A lone glutamate sits among the arginines and lysines of the binding site on large ribosomal subunit protein eL31, from an unclassified Candidatus Micrarchaeota archaeon. This largely basic surface spans both helices and strands.

Target sequence: MERVYTFNLREAYKKPYYKRANYAVRLLRKLVVRHLKSEDVKIDPALAEFVRASGQPKPRVKVKAAKFEGGTVKVQLA

Starting minibinder, 77 residues: QNQEELPSPEDVEEAIRLLQAAVDEGDRDEFVIIVNEYLNDGVIPDEIADRIYDVDDIEEGLQILKEFLEEVKAAQQ

The predicted pose of the binder on its target:
């Protein structure tokens, strides 16, 4: 099963600058867990780098999340 | 103005009830996650979500959504 989500990561920009990248990735993971109901989430490195490296990122990130047999969820940029 | 349809007041009221629980516990992380859920469901418009995220106090954030509910109710009259 594969779905597209647009997640708003604006909350990360309220964090001190040195926490923003890690918080943004953690928030993304939590959102995927909540929407796909699986703790086994694998975030594609390109997506993680996009989220971490954006100095002036748009607060919204569009992702493609696929849930596989066994419950693993793979998430990538849409 | 035809890009997005307004949500039903009932859907906004449900979002408010769940967010109120997070406010009552002081759980900003849960608050933020619930806002994203309703954003993806089309219940909270992106502009409203941005305003909610911009305030530090989640009680104030919830008040923004309550004001939006009143707008939705007025539009449905």
């Amino acid at each position: 099963m594969e779905r597209v989500y647009t997640f708003n990561l604006r909350e990360a920009y309220k964090k001190p600058y040195y926490k923003r990248a890690n918080y943004a990735v953690r928030l993304l993971r939590k959102l995927v867990v909540r929407h796909l109901k699986s703790e086994d989430v694998k975030i594609d490195p390109a997506l993680a780098e996009f989220v971490r490296a954006s100095g002036q990122p748009k607060p919204r990130v569009k992702v493609k999340a696929a849930k596989f047999e066994g419950g693993t969820v793979k998430v990538q940029l849409a | 103005q035809n890009q997005e349809e307004l949500p039903s007041p009932e859907d906004v009221e449900e979002a408010i009830r769940l967010l109120q629980a997070a406010v009552d516990e002081g759980d900003r992380d849960e608050f933020v996650i619930i806002v994203n859920e309703y954003l993806n469901d089309g219940v909270i418009p992106d502009e409203i979500a941005d305003r909610i995220y911009d305030v530090d106090d989640i009680e104030e954030g919830l008040q923004i959504l309550k004001e939006f509910l009143e707008e939705v109710k007025a539009a449905q009259q």

The binder presents its second and third helices to the target, with many acidic side chains facing basic ones. All structures and effects on binding described here are computed predictions, not measurements. Each variant is made from the parent, meaning the best design so far.

Asp54→Ala, in binder helix 3, is predicted to be strongly deleterious. The aspartate forms a salt bridge with target Arg10, while its backbone hydrogen-bonds to target Lys14. With alanine, the binder cannot be placed reliably. Since alanine retains the backbone groups, the missing carboxylate is the likelier cause.

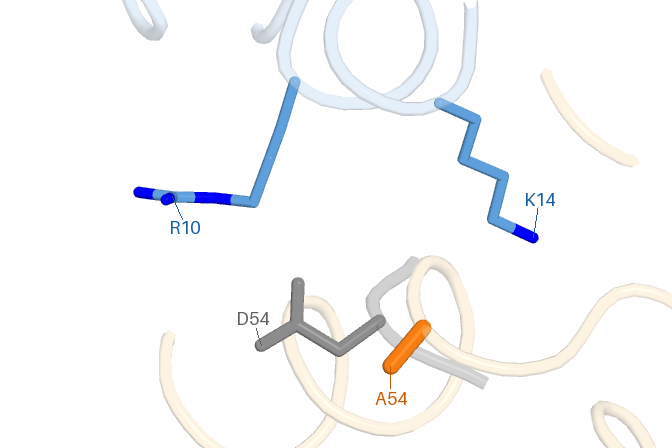
Asp54→Ala beside target Arg10 and Lys14, with the old side chain in gray, the new one in orange and target residues in blue. Only one of the repeated predictions is pictured each time, with dashes for its possible hydrogen bonds; the text follows the consensus of the predictions, so the two can differ.

Glu30→Asp + Asp56→Gln scores far below the parent. Binder Glu30, in helix 2, pairs with target Arg34, and Asp56, in a binder loop, pairs with target Lys14. Shortening one acid and neutralizing the other could weaken both salt bridges, but the variant has no dependable binding geometry, and the two effects cannot be separated.

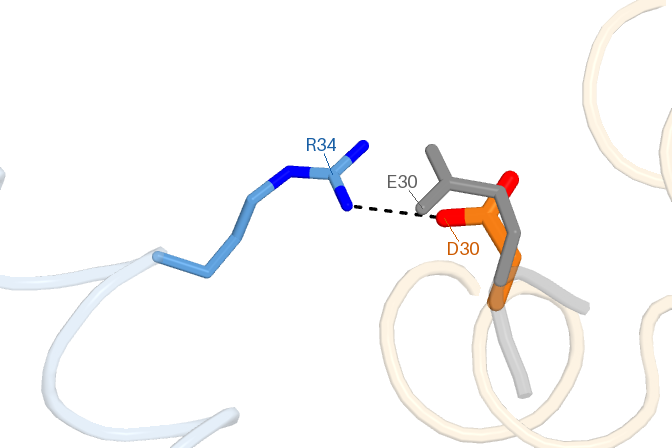
Glu30→Asp, shown with target Arg34.

Arg28→Pro, in helix 2, has a large negative predicted effect. The arginine lies against target Glu11 and Lys14, forming a salt bridge with Glu11, the site's lone acid, despite the like charge of the lysine. The proline variant's placement is uncertain. Loss of the charge pair is a plausible reason, and proline may also disturb the helix.

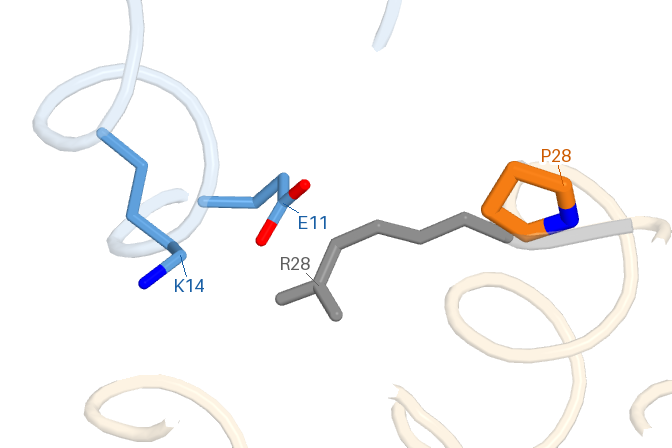
Arg28→Pro near target Glu11 and Lys14, with the variant superimposed on the parent's pose.

Tyr53→Glu + Val55→Leu is predicted to destabilize the complex severely. Binder Tyr53, in helix 3, rests on target Asn8 and Arg10, whereas Val55, in the following loop, only grazes target Lys14. No convincing arrangement emerges for the variant. Glutamate may be a poor substitute for a packing surface even beside an arginine, although the leucine could also be responsible.

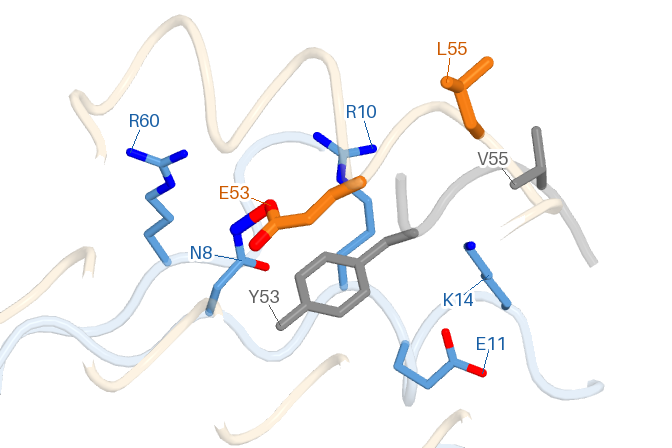
Tyr53→Glu + Val55→Leu among target Asn8, Arg10, Glu11, Lys14 and Arg60.

Ala49→Ser, in helix 3, is predicted to be beneficial. Alanine scarcely reaches target Asn8, but serine forms a hydrogen bond with it. The hydroxyl probably helps by giving this strand residue a polar partner at little cost in bulk. The variant becomes the parent.

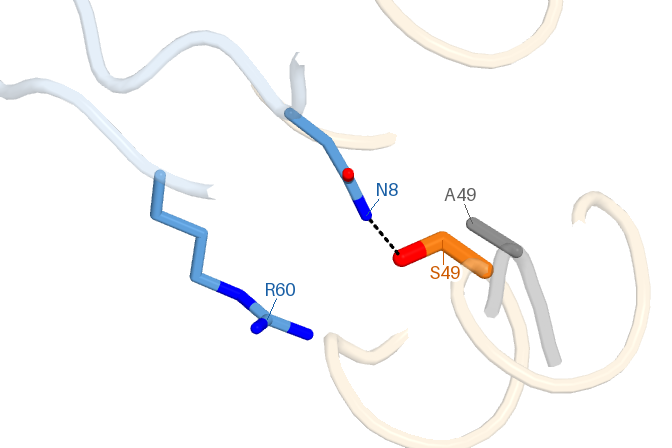
Ala49→Ser, shown with target Asn8 and Arg60.

Glu37→Phe + Tyr53→Leu scores far above the parent. In binder helix 2, Glu37 lies against target Arg34 and His35 and forms a salt bridge with the arginine; phenylalanine gives up that bridge and packs against His35. Binder Leu53 preserves the tyrosine's packing with target Asn8 and Arg10 and its backbone hydrogen bond to Lys14. Elsewhere, binder Leu39 gains contact with target Thr6, the binder's Val55 backbone bonds to target Lys14, and binder Arg28 stops packing against that lysine.

An aromatic ring suits a histidine neighbor, and the smaller leucine may let the helices settle more closely, but neither mutation can be credited alone. Both are carried forward.

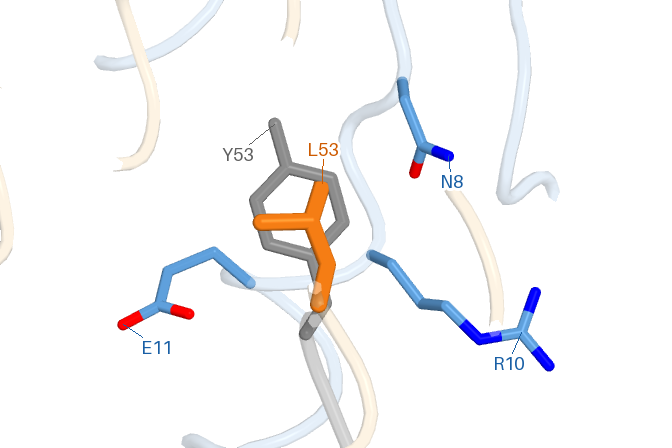
Tyr53→Leu beside target Asn8, Arg10 and Glu11.

For Asn36→Ser, in helix 2, the predicted effect is positive. Asparagine hydrogen-bonds to the backbone of target Asn8 and touches both that residue and target Leu31. Serine bonds instead to target His35, and binder Asn40 now packs against the histidine too. The shorter side chain may allow a better fit around His35. Ser36 joins the parent.

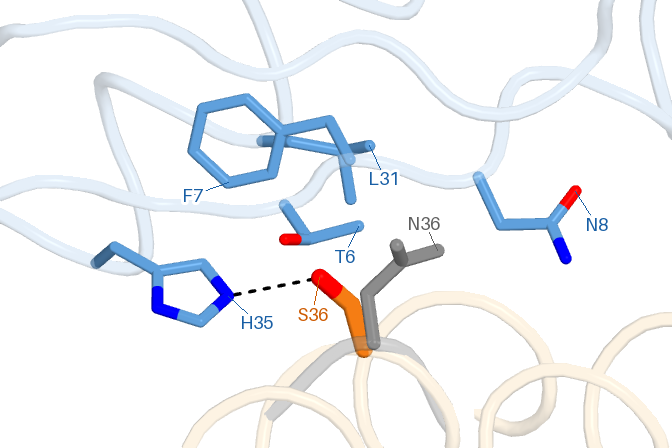
Asn36→Ser among target Thr6, Phe7, Asn8, Leu31 and His35.

Asp29→Glu, in helix 2, is predicted to be neutral. Either acid forms a salt bridge with target Lys30, and the longer glutamate adds some packing against it. The shared charge apparently matters more than the reach, and the parent keeps Asp29.

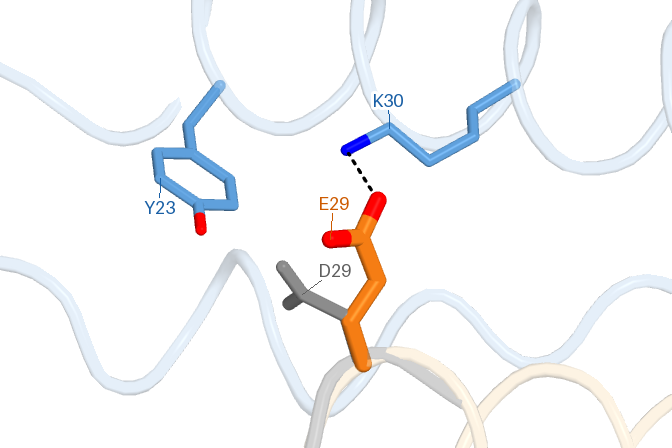
Asp29→Glu, shown with target Tyr23 and Lys30.

Ser36→Asn + Glu59→Ala scores below the parent. Asparagine recovers its contacts with target Asn8 and Leu31 but forfeits the hydrogen bond to His35. Binder Asn40 also leaves that histidine, and binder Phe37 loses a contact it makes with target Arg34 in the parent. Position 59, in binder helix 4, has no lasting contact with the target in either form, so the reversion is the more likely cause.

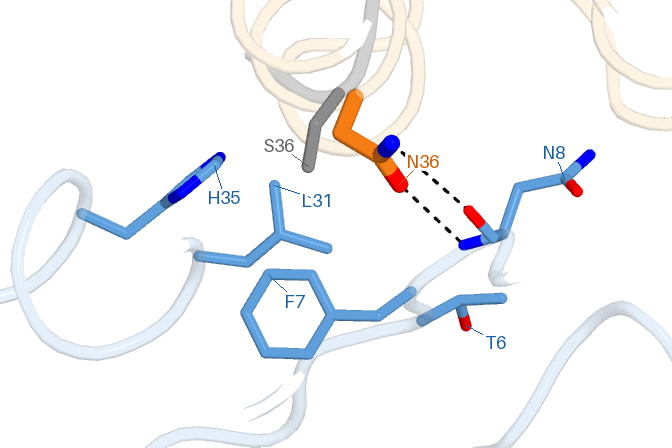
Ser36→Asn, with target residues including Asn8, Leu31 and His35.

Glu25→Ala + Ser36→Asn has a negative predicted effect. Neither residue at position 25, in binder helix 1, engages the target steadily. Binder Asn36 again bonds to the backbone of target Asn8 and touches Leu31, while target His35 loses its contacts with binder positions 36 and 40. This exchange appears unfavorable, though the alanine may contribute.

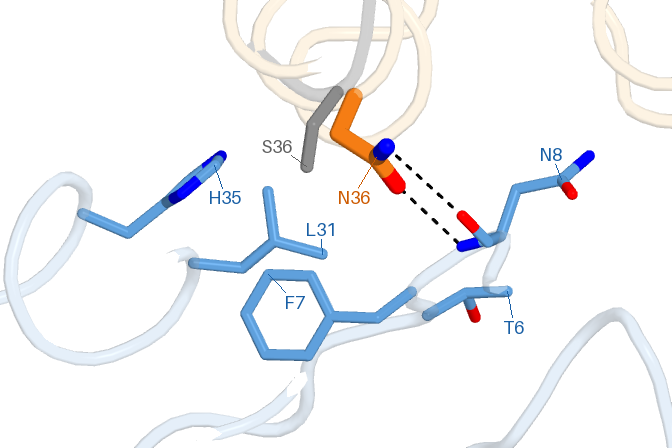
Ser36→Asn in the vicinity of target Thr6, Phe7, Asn8, Leu31 and His35.

Arg28→Gly is predicted to destabilize the complex greatly. Glycine removes the side chain that pairs with target Glu11, and the binder no longer adopts a well-defined position. Like proline, glycine is a poor helix former, so these two substitutions cannot distinguish a backbone effect from loss of the salt bridge.

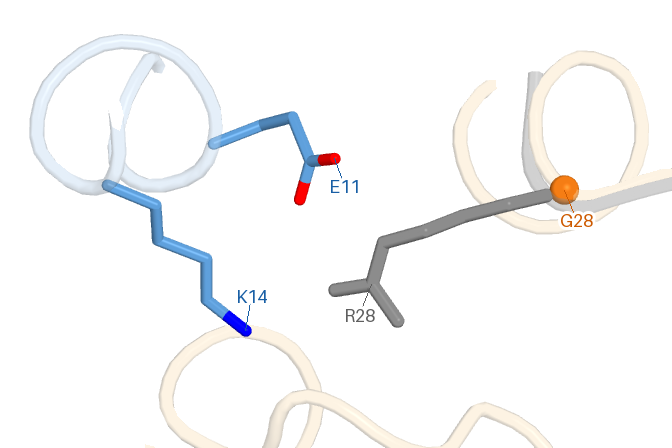
Arg28→Gly near target Glu11 and Lys14, with the variant overlaid on the parent's pose.

Ile33→Gln, in helix 2, scores far below the parent. Isoleucine packs against target Arg34, whose side chain offers a hydrocarbon stretch as well as a charge. The glutamine variant is modelled too uncertainly to assign contacts. A polar amide probably cannot replace this nonpolar packing.

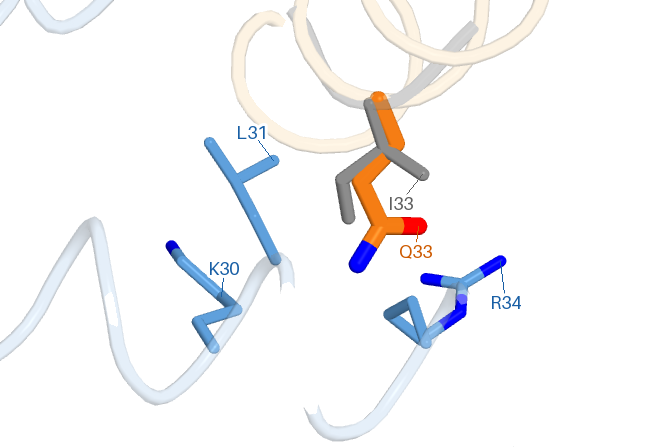
Ile33→Gln near target Lys30, Leu31 and Arg34, with the variant superimposed on the parent's pose.

Ile33→Leu is predicted to be deleterious, though less so than glutamine. Leucine still lies against target Arg34, so the contacts do not explain the decline. The position may be sensitive to side-chain branching as well as to hydrophobicity.

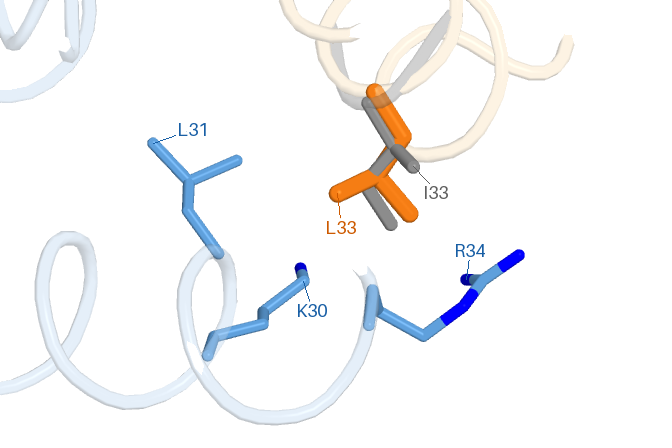
Ile33→Leu beside target Lys30, Leu31 and Arg34.

Leu18→Arg + Ser36→Asn is predicted to destabilize the complex. Position 18, in binder helix 1, makes no persistent target contact before or after. Binder Asn36 returns to target Asn8 and Leu31 at the expense of the His35 contacts from binder positions 36 and 40, and binder Asp50 stops packing against target Arg60. The new arginine might perturb the binder's own fold, but its share is unknown.

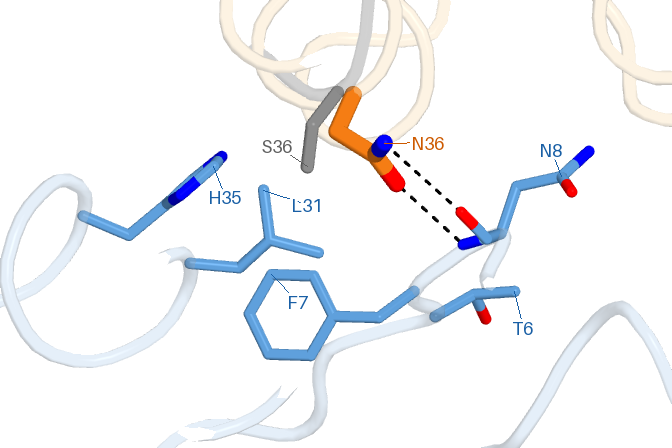
Ser36→Asn, with nearby target residues including Asn8, Leu31 and His35.

With Ser36→Asn + Glu67→Asp, the predicted effect is negative. Neither acid at position 67, in binder helix 4, holds a contact with the target. The asparagine once more engages the target's Asn8 backbone and Leu31 in place of His35, which also loses binder Asn40. The same decline with different accompanying mutations, together with the gain from Asn36→Ser alone, points to a preference for serine.

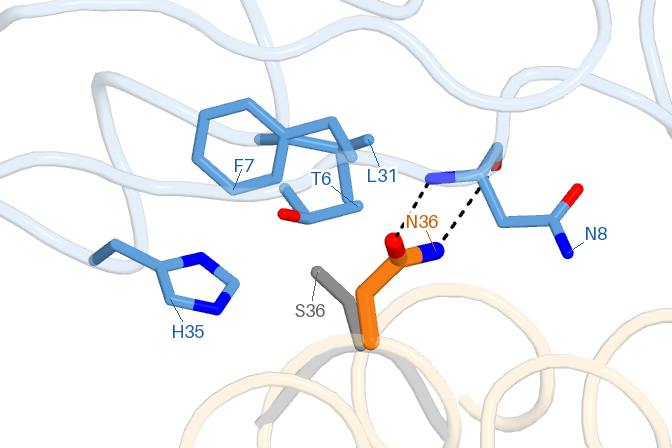
Ser36→Asn, shown with target Thr6, Phe7, Asn8, Leu31 and His35.

Asp50→Trp, in helix 3, is predicted to be highly deleterious. The aspartate hydrogen-bonds to target Asn8 and forms salt bridges with target Arg10 and Arg60. With tryptophan, no trustworthy model of the complex results. A bulky, uncharged ring presumably fits poorly where a compact acid links the arginines.

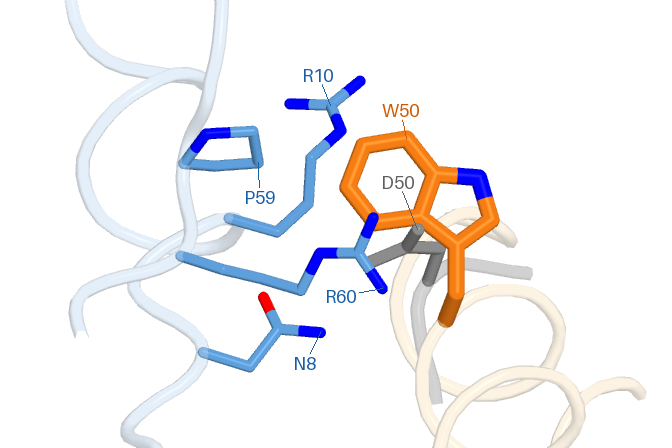
Asp50→Trp among target Asn8, Arg10, Pro59 and Arg60.

Arg28→Met scores far below the parent. Where arginine pairs with target Glu11, methionine finds no consistent partner. The binder shifts, and target Lys14 loses both its hydrogen bond to the binder's Asp54 backbone and its salt bridge with binder Asp56. Because methionine is comfortable in helices, the lost pairing with Glu11 is the simplest explanation common to proline, glycine and methionine.

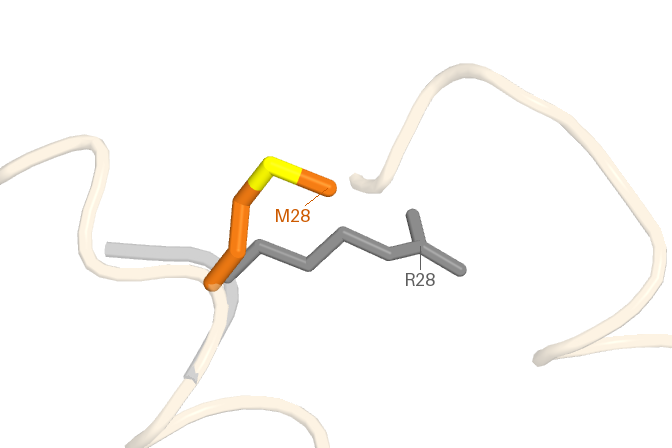
Arg28→Met, with the parent binder overlaid on the variant's pose and no target residue close enough to be drawn.

The best design overall carries Asn36→Ser + Glu37→Phe + Ala49→Ser + Tyr53→Leu. It scores far above the starting design, and its interface is predicted with confidence.

Final sequence: QNQEELPSPEDVEEAIRLLQAAVDEGDRDEFVIIVSFYLNDGVIPDEISDRILDVDDIEEGLQILKEFLEEVKAAQQ

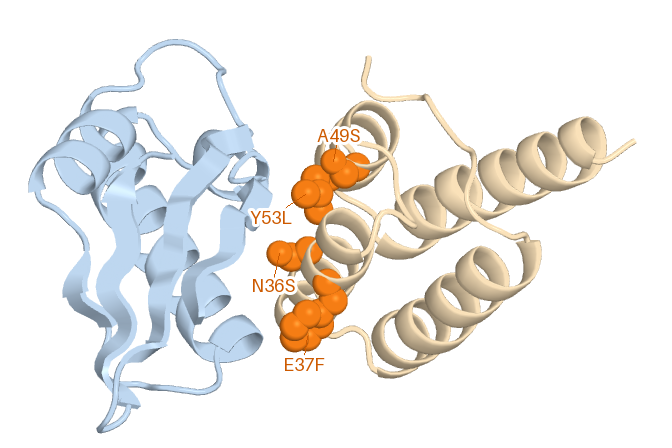
The whole final complex, with the target in pale blue, the binder in pale orange and side chains that differ from the start as orange spheres.

The predictions favor a binder that matches this target's charges locally. Binder Asp50 and Asp54 supply acids for target Arg10, with Asp50 also reaching Arg60, while binder Arg28 supplies the positive charge for target Glu11. Binder Glu30 and Asp56, facing target Arg34 and Lys14, are best retained, although they are tested only together. Either acid serves at binder position 29.

Between these charges, the predictions favor small hydroxyl side chains at binder positions 36 and 49, bonding to target His35 and Asn8 respectively, and isoleucine at binder position 33 against target Arg34. The binder's aromatic Phe37 and aliphatic Leu53 are favored as a pair. The changes to avoid, by the same predictions, are an uncharged residue at 28, a polar or differently branched one at 33, asparagine at 36, and removal of the acid at 50 or 54.